Engineer: The target is the C-terminal domain of a Ger(x)C family spore germination protein from Alkalihalobacillus deserti.

Target sequence: MNDGEIGIELSESKSDIEPKFQDDKLSIKVKITGEADVAEVNTKLNLMSSNVFTELEKKTNNEIKDVVLKVISSAQKEFKSDIFGFGEIVHQKNSKEWAKLKESWRESFPDVPVDVHVDIKIQRTGTISDPFQNELIKE

Starting binder, 80 residues: MSKEIDKLLKKLIKIYAEFQEKGLSYDSFKEKAKELFKKNKFSSVKKYTADRIADKIDQGNWMEFLIIFIELAIAFIRIR

Computed backbone of the complex, before any changes:
């Protein structure tokens, strides 16, 4: 709904953090995957419409991406603290490159580019009938 | 609304970073984080998601920190 709120509940999630080296420069790729359910609906939108459902899923993934980027940016720029353990992950996955980075990591971490990809699927319940809408209405 | 969520996220990150840096217990973080969410002026429709965030905070640990922020993002989605 253009003037409402929809509560989403995460049922499964997984985050994968992968260091990448291009031209000897480190960047971090964060990939978030998982499944979610619609938990609370305060909207006029018909969630049984495939177009509405697709837009909901897209908006959900964009919001998650935006929040994760802001959280990482705060750790990098405001607190300058590697609270997510990116350095340890670089160490584990490429010890040779880590040897070059470790002594200056505190100075490097704030400026490491981070790219976030989010692929959370919002589950549809049922088949042709409107079991999703029926479950919400009965409540 | 985005700006209100940004403010909440920054406060939570600050609390997390300070507690982790000082070596304070996760239990202390949990209580401070839950107080943060109780002070927000979200509608009653958000009560369910606030309770869910509190549950994730109670059941989590430092290793699940990112998942807590994902639950935050999901809890405050507005459709426009």
């Amino acid at each position: 709904m253009n003037d409402g709120e929809i509560g989403i509940e995460l049922s499964e999630s997984k985050s994968d953090i992968e260091p990448k080296f291009q031209d000897d420069k480190l960047s971090i790729k964060v990939k978030i995957t998982g499944e979610a359910d619609v938990a609370e609906v305060n909207t006029k939108l018909n969630l049984m419409s495939s177009n509405v459902f697709t837009e909901l899923e897209k908006k959900t993934n964009n919001e998650i991406k935006d929040v994760v980027l802001k959280v990482i940016s705060s750790a990098q720029k405001e607190f300058k603290s590697d609270i997510f353990g990116f350095g340890e992950i670089v160490h584990q996955k490429n010890s040779k490159e880590w040897a070059k980075l470790k002594e200056s990591w505190r100075e490097s971490f704030p400026d490491v580019p981070v790219d976030v990809h989010v692929d959370i699927k919002i589950q549809r319940t049922g088949t042709i009938s409107d079991p999703f809408q029926n479950e919400l209405i009965k409540e | 609304m985005s700006k209100e969520i940004d403010k909440l996220l920054k406060k939570l990150i600050k609390i997390y970073a300070e507690f982790q840096e000082k070596g304070l217990s996760y239990d202390s973080f949990k209580e401070k984080a839950k107080e943060l969410f109780k002070k927000n002026k979200f509608s009653s429709v958000k009560k369910y998601t606030a309770d869910r965030i509190a549950d994730k905070i109670d059941q989590g640990n430092w290793m699940e920190f990112l998942i807590i922020f994902i639950e935050l993002a999901i809890a405050f989605i507005r459709i426009r």

Where does it sit?

Analyst: Mainly, binder helix 1 lies against the target's V71, S74, F79 and I83, while helix 4 and the tail run between a target strand (I6 to L10) and helix (L56 to V68). All structures and binding effects here are computed, not measured, and may be mistaken.

Engineer: Each trial alters the template, our best design so far. What is the expected affinity change for K10R?

Analyst: None to speak of. In helix 1, lysine only brushes the target's S74, E78 and F79. Arginine forms a salt bridge with E78, but binder D6 loses its bridge to K70, perhaps cancelling the gain. The template stays.

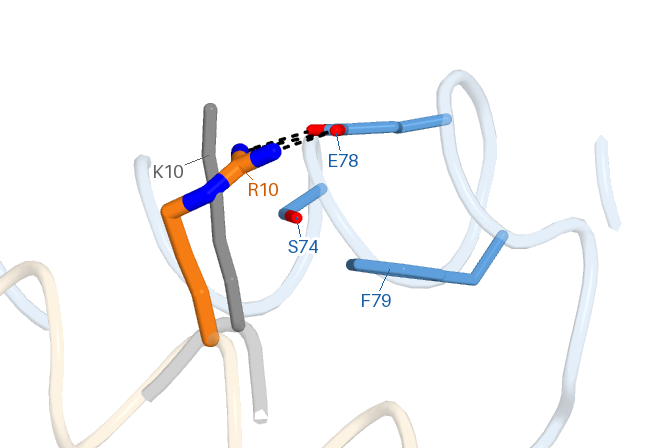
K10R near target S74, E78 and F79, with old side chains gray, new ones orange and target residues blue. Dashes in these pictures mark polar contacts in a single prediction; the discussion ignores those that don't recur across predictions.

Engineer: Will L9V, Q20Y, K46N and R78Y let the binder engage more strongly?

Analyst: No, about as strongly in the prediction, so none is kept. Y20 hydrogen-bonds to the target's D82 backbone and rests on I83, while Y78 touches E5 without arginine's salt bridge. V9 and N46 make no lasting contact.

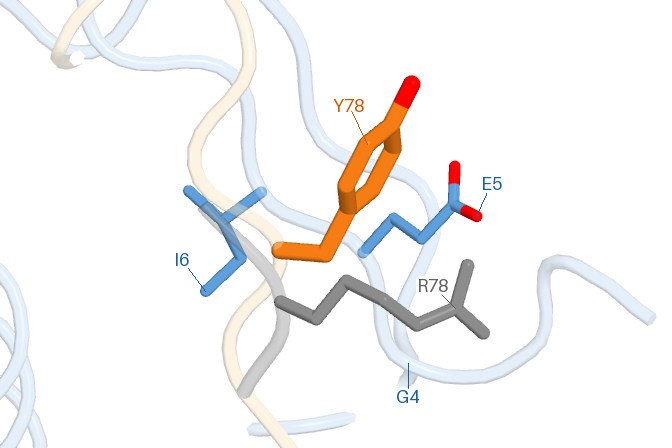
R78Y beside target G4, E5 and I6.

Engineer: Does I77N make it bind better?

Analyst: No, it is predicted to bind worse, and its placement is uncertain. This tail isoleucine lies against the target's T60 and E63. A polar amide probably covers that surface less well.

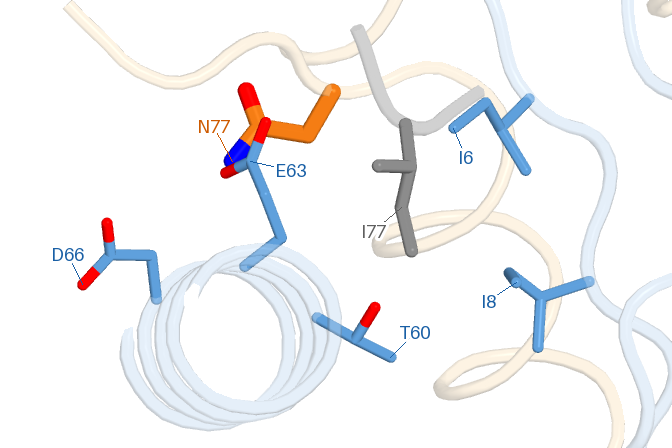
I77N laid onto the earlier pose, near target I8, T60 and E63.

Engineer: Do A17I, M63K, I67L and E71L disrupt association?

Analyst: No, predicted association is promoted, making this the template. Alanine 17 touches the target's F79; the larger isoleucine also reaches S81 and I83. In helix 4, K63 gains a backbone hydrogen bond with target S15, L67 remains marginal, and L71 replaces a charge beside the target's greasy L10. No single change can be credited.

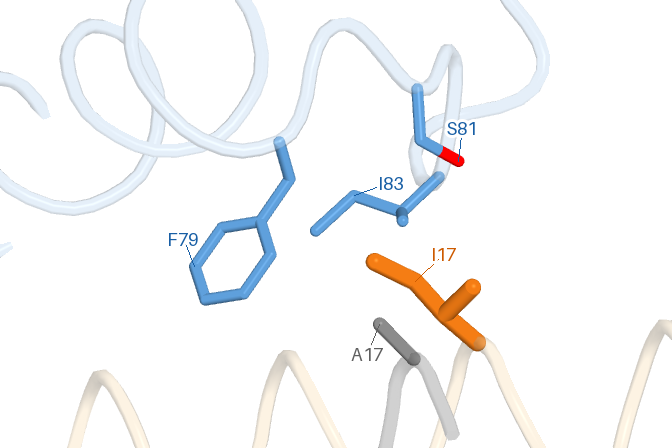
A17I with target F79, S81 and I83.

Engineer: What is expected for I13L, I17A, K46R and R80K?

Analyst: A large decrease in affinity, with no dependable pose. Binder I13 and I17 together cover the target's V71, F79 and I83, so reshaping one and shortening the other may loosen that hydrophobic cluster. The other positions have little contact to lose.

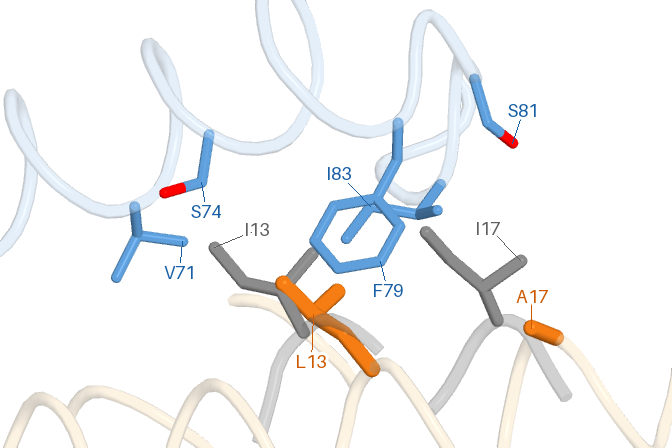
I13L and I17A near target V71, F79 and I83.

Engineer: Will K10L, K39N, K46P and I77V strengthen engagement?

Analyst: No, the model has it engaging less strongly and cannot place it reliably. Leucine cannot keep K10's present salt bridge to target E78, and valine offers less bulk against I8, T60 and E63. Proline could also strain helix 3.

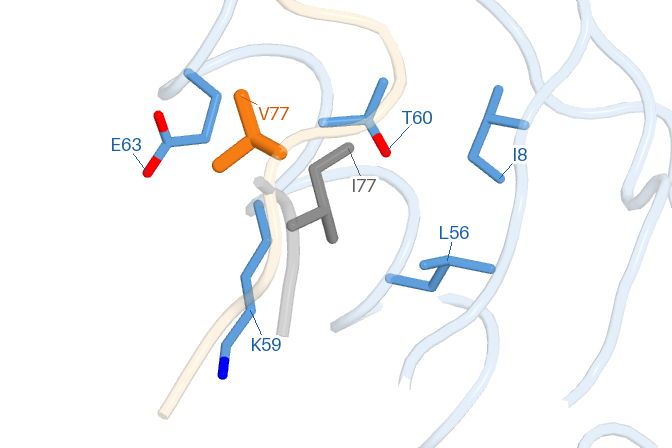
I77V laid onto the earlier pose, near target I8, T60 and E63.

Engineer: Does K14M improve binding?

Analyst: No, predicted binding stays about the same, so lysine stays. Both side chains lean on the target's F79 from helix 1, suggesting this contact needs no charge.

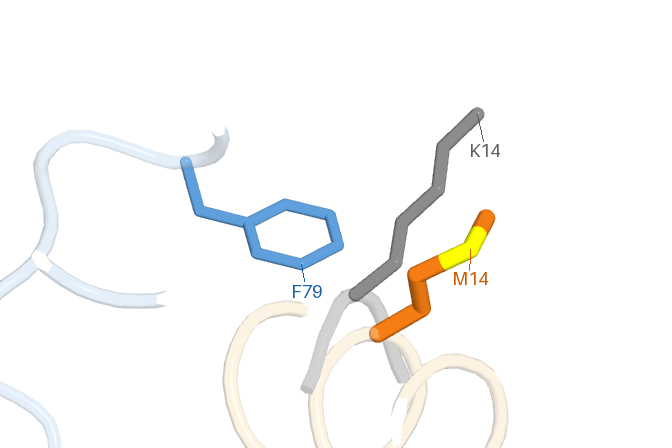
K14M next to target F79.

Engineer: Does Y48F disrupt association?

Analyst: No, computed association is unaffected. In this template the helix 3 tyrosine has no stable target contact, and neither does phenylalanine, so the hydroxyl seems dispensable. The template is unchanged.

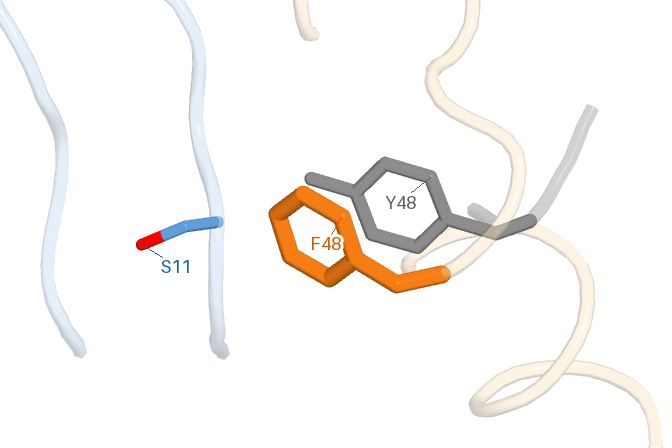
Y48F near target S11.

Engineer: What affinity change is expected from S2V?

Analyst: A decrease. Serine, near the binder's N-terminus, grazes the target's K70 and valine does not, while binder K46 gains a salt bridge to E40. These contacts don't explain the loss.

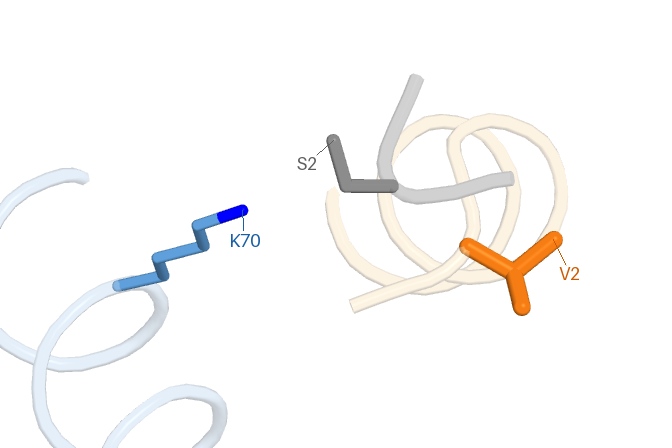
S2V near target K70.

Engineer: Will F69L with R78I engage more strongly?

Analyst: No, less strongly, by prediction. In helix 4, leucine keeps little of phenylalanine's contact with target V71. Position 78 goes from skimming K59 to touching E5. The binder moves, and its D6 loses the salt bridge to K70. Either change could be responsible.

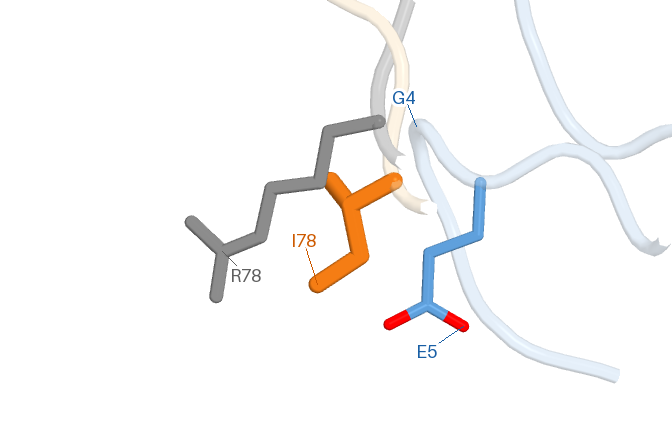
R78I beside target G4 and E5.

Engineer: Do D6K, R52K, R78K and I79L improve binding?

Analyst: No, modelled binding is far worse, and the pose is unresolved. D6K puts a positive charge opposite the target's K70, and I79L reshapes a side chain nestled against I6, L45 and L56. Both are likelier culprits than the arginine swaps, which had little contact at stake.

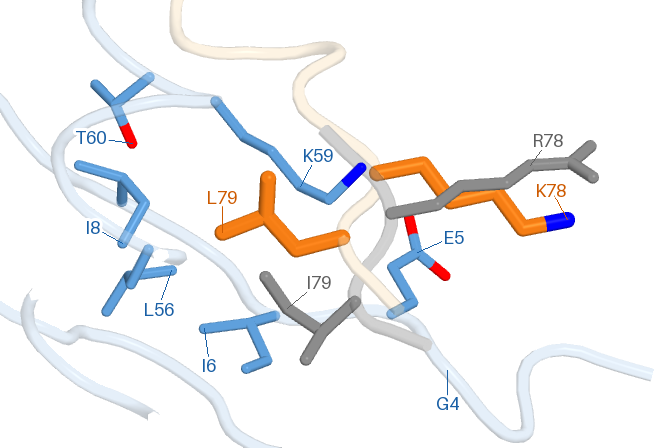
I79L and R78K near target E5, I6 and L56.

Engineer: Do L67Q and A73D disrupt association?

Analyst: Yes, association is predicted to suffer, with no trustworthy pose. Binder A73 sits against the target's E63, I64 and V67, where aspartate would probably bury a charge beside another acid. L67 is only peripheral.

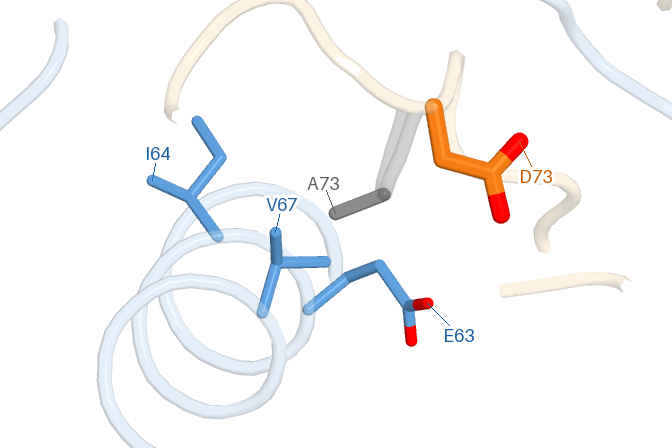
A73D against target E63, I64 and V67.

Engineer: What is expected for D6Y, Y16H, I70G and I74F?

Analyst: A decrease in affinity, in an altered pose. Y6 touches the target's K70 without a salt bridge, and H16 mostly lets go of I83. G70 abandons I32 and I64, while F74 gives up the strand's I8 and L10. Lost hydrophobic packing plausibly contributes.

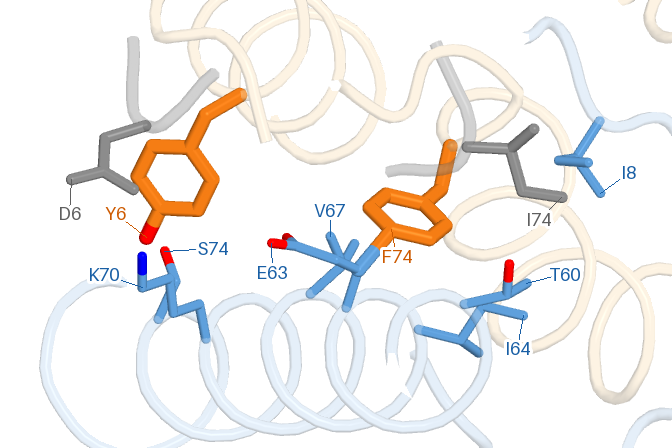
I74F and D6Y near target I8, T60, I64 and K70.

Engineer: Will K10M and L71M strengthen engagement?

Analyst: Yes, the binder is predicted to engage far more strongly, and this becomes the template. Position 10 loses its salt bridge to target E78, position 71 loses L10, and neither methionine makes steady contact. The binder resettles, with Y16 reaching target V71, and I17 reaching S74 and A75. The benefit may come indirectly from that repacking.

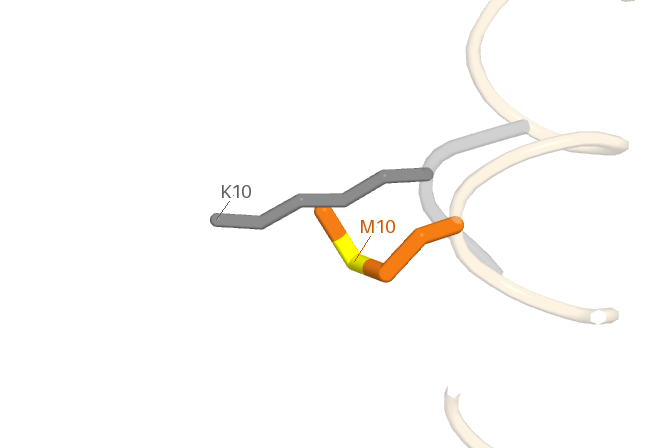
K10M, with no target residue close enough to be drawn.

Engineer: Do I13V, L67G, A75Y and R78M improve binding?

Analyst: No, computed binding is far worse. V13 trades the target's K70 for F79, while the other three make little contact before or after. The pose changes, undoing the new Y16 and I17 contacts. Glycine may also destabilize helix 4.

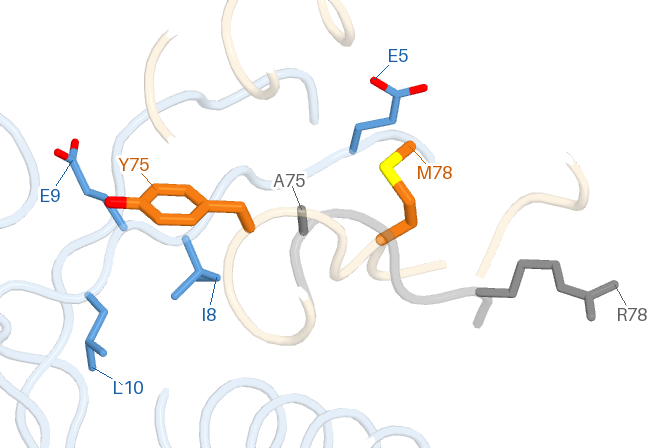
R78M and A75Y near target E5, I8, E9 and L10.

Engineer: Do M1Q, F76Y, R78T and R80Y disrupt association?

Analyst: Yes, severely, in the prediction. In the tail, position 76 moves from the target's E5 to G7, and T78 meets E5. Q1 and Y80 stay marginal. The binder shifts and again loses those Y16 and I17 contacts, which suggests they matter.

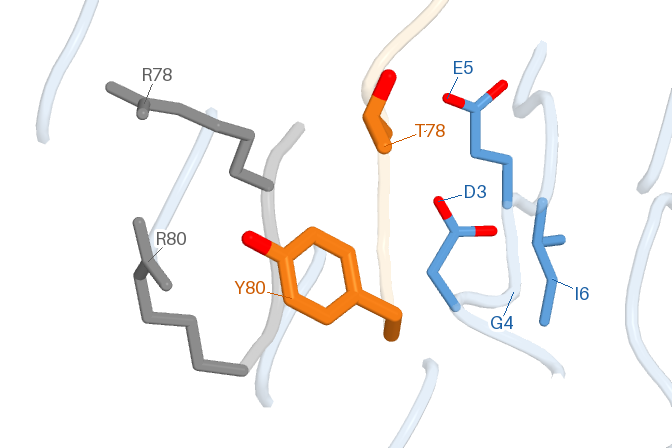
R80Y and R78T near target D3, G4, E5 and I6.

Engineer: What is expected for I13L with R78I?

Analyst: A large decrease in affinity, with no clear placement. Binder I13 presses on the target's K70 and V71, where leucine's different branching may fit poorly. R78 only skims G4 and K59. Each change has appeared in another losing trial, but neither alone.

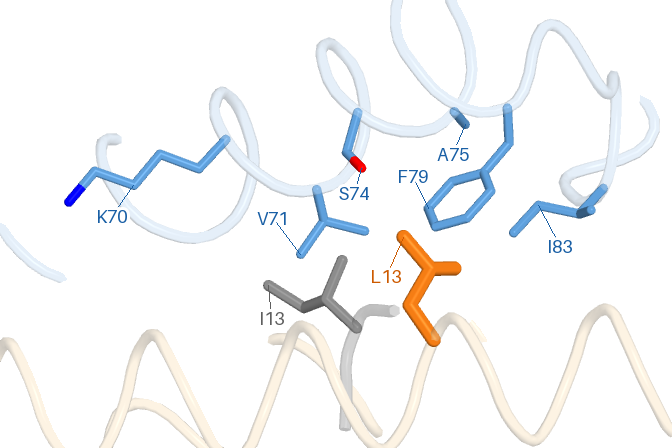
I13L near target K70, V71 and F79.

Engineer: Will F69L alone strengthen engagement?

Analyst: Yes, it is predicted to engage more strongly and becomes the template. Leucine only grazes the target's V67 and V71, but binder D6 regains its bridge to K70, M10 reaches K70, and M1 meets E63. Less bulk may let helix 1 settle. The earlier loss involved both R78I and a different template.

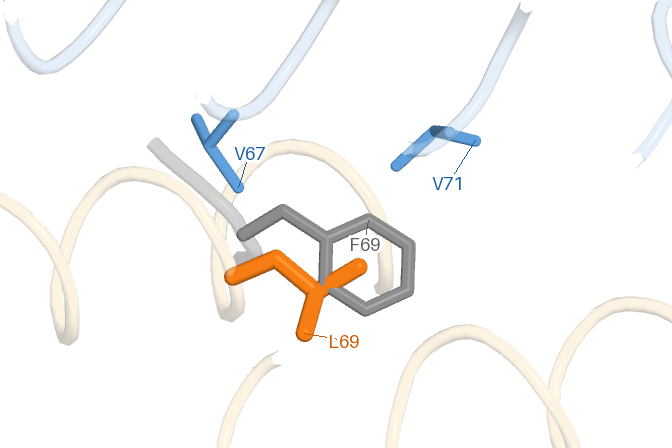
F69L facing target V67 and V71.

Engineer: Do A73Y, I74S, R78Q and R80M improve binding?

Analyst: No, predicted binding is far worse, and the binder is displaced. I74 contacts the target's I8, L10, T60 and I64, with a backbone hydrogen bond to I8; serine retains only L10. Q78 loses the salt bridge now made with E5. Y73 still touches V67, and M80 meets G4. The lost I74 packing is a plausible cause.

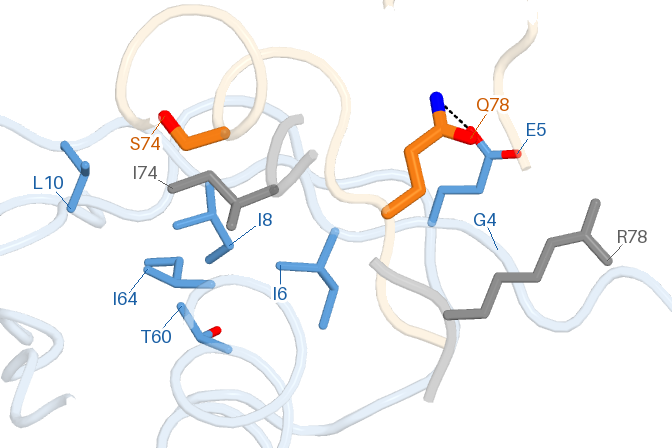
I74S and R78Q near target E5, I8, L10 and I64.

Engineer: Which design comes out best?

Analyst: The one carrying K10M, A17I, M63K, I67L, F69L and E71M. It is predicted to bind far better than the start, with a confidently modelled interface.

Final sequence: MSKEIDKLLMKLIKIYIEFQEKGLSYDSFKEKAKELFKKNKFSSVKKYTADRIADKIDQGNWKEFLLILIMLAIAFIRIR

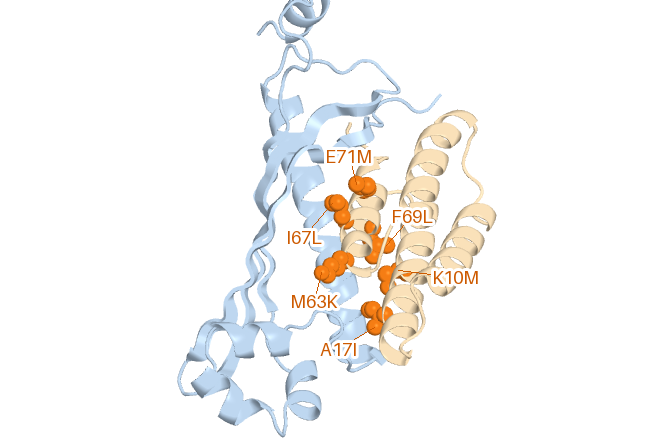
The final complex, target pale blue and binder pale orange, with side chains that differ from the start as orange spheres.

Engineer: What does this target want from a binder?

Analyst: The predictions favor two hydrophobic surfaces. In helix 1, I13, Y16 and I17 cover the target's V71, A75, F79 and I83. In helix 4 and the tail, isoleucines 70, 74, 77 and 79 cover the strand and neighboring helix, with backbone hydrogen bonds from 74 and 77 to target I8 and I6. Alanine suits 73, leucine suits 69 in this setting, and methionines at 10 and 71 help as a pair. Around the edge, binder D6, K14, R52 and R78 pair with target K70, E78, E9 and E5, though an added salt bridge is no guarantee of a gain.

The predictions disfavor asparagine at 77 and valine at 2. From grouped changes, and so less certainly, they also argue against shrinking or reshaping the interface isoleucines, placing charge or bulk at 73, and putting a positive residue opposite the target's K70.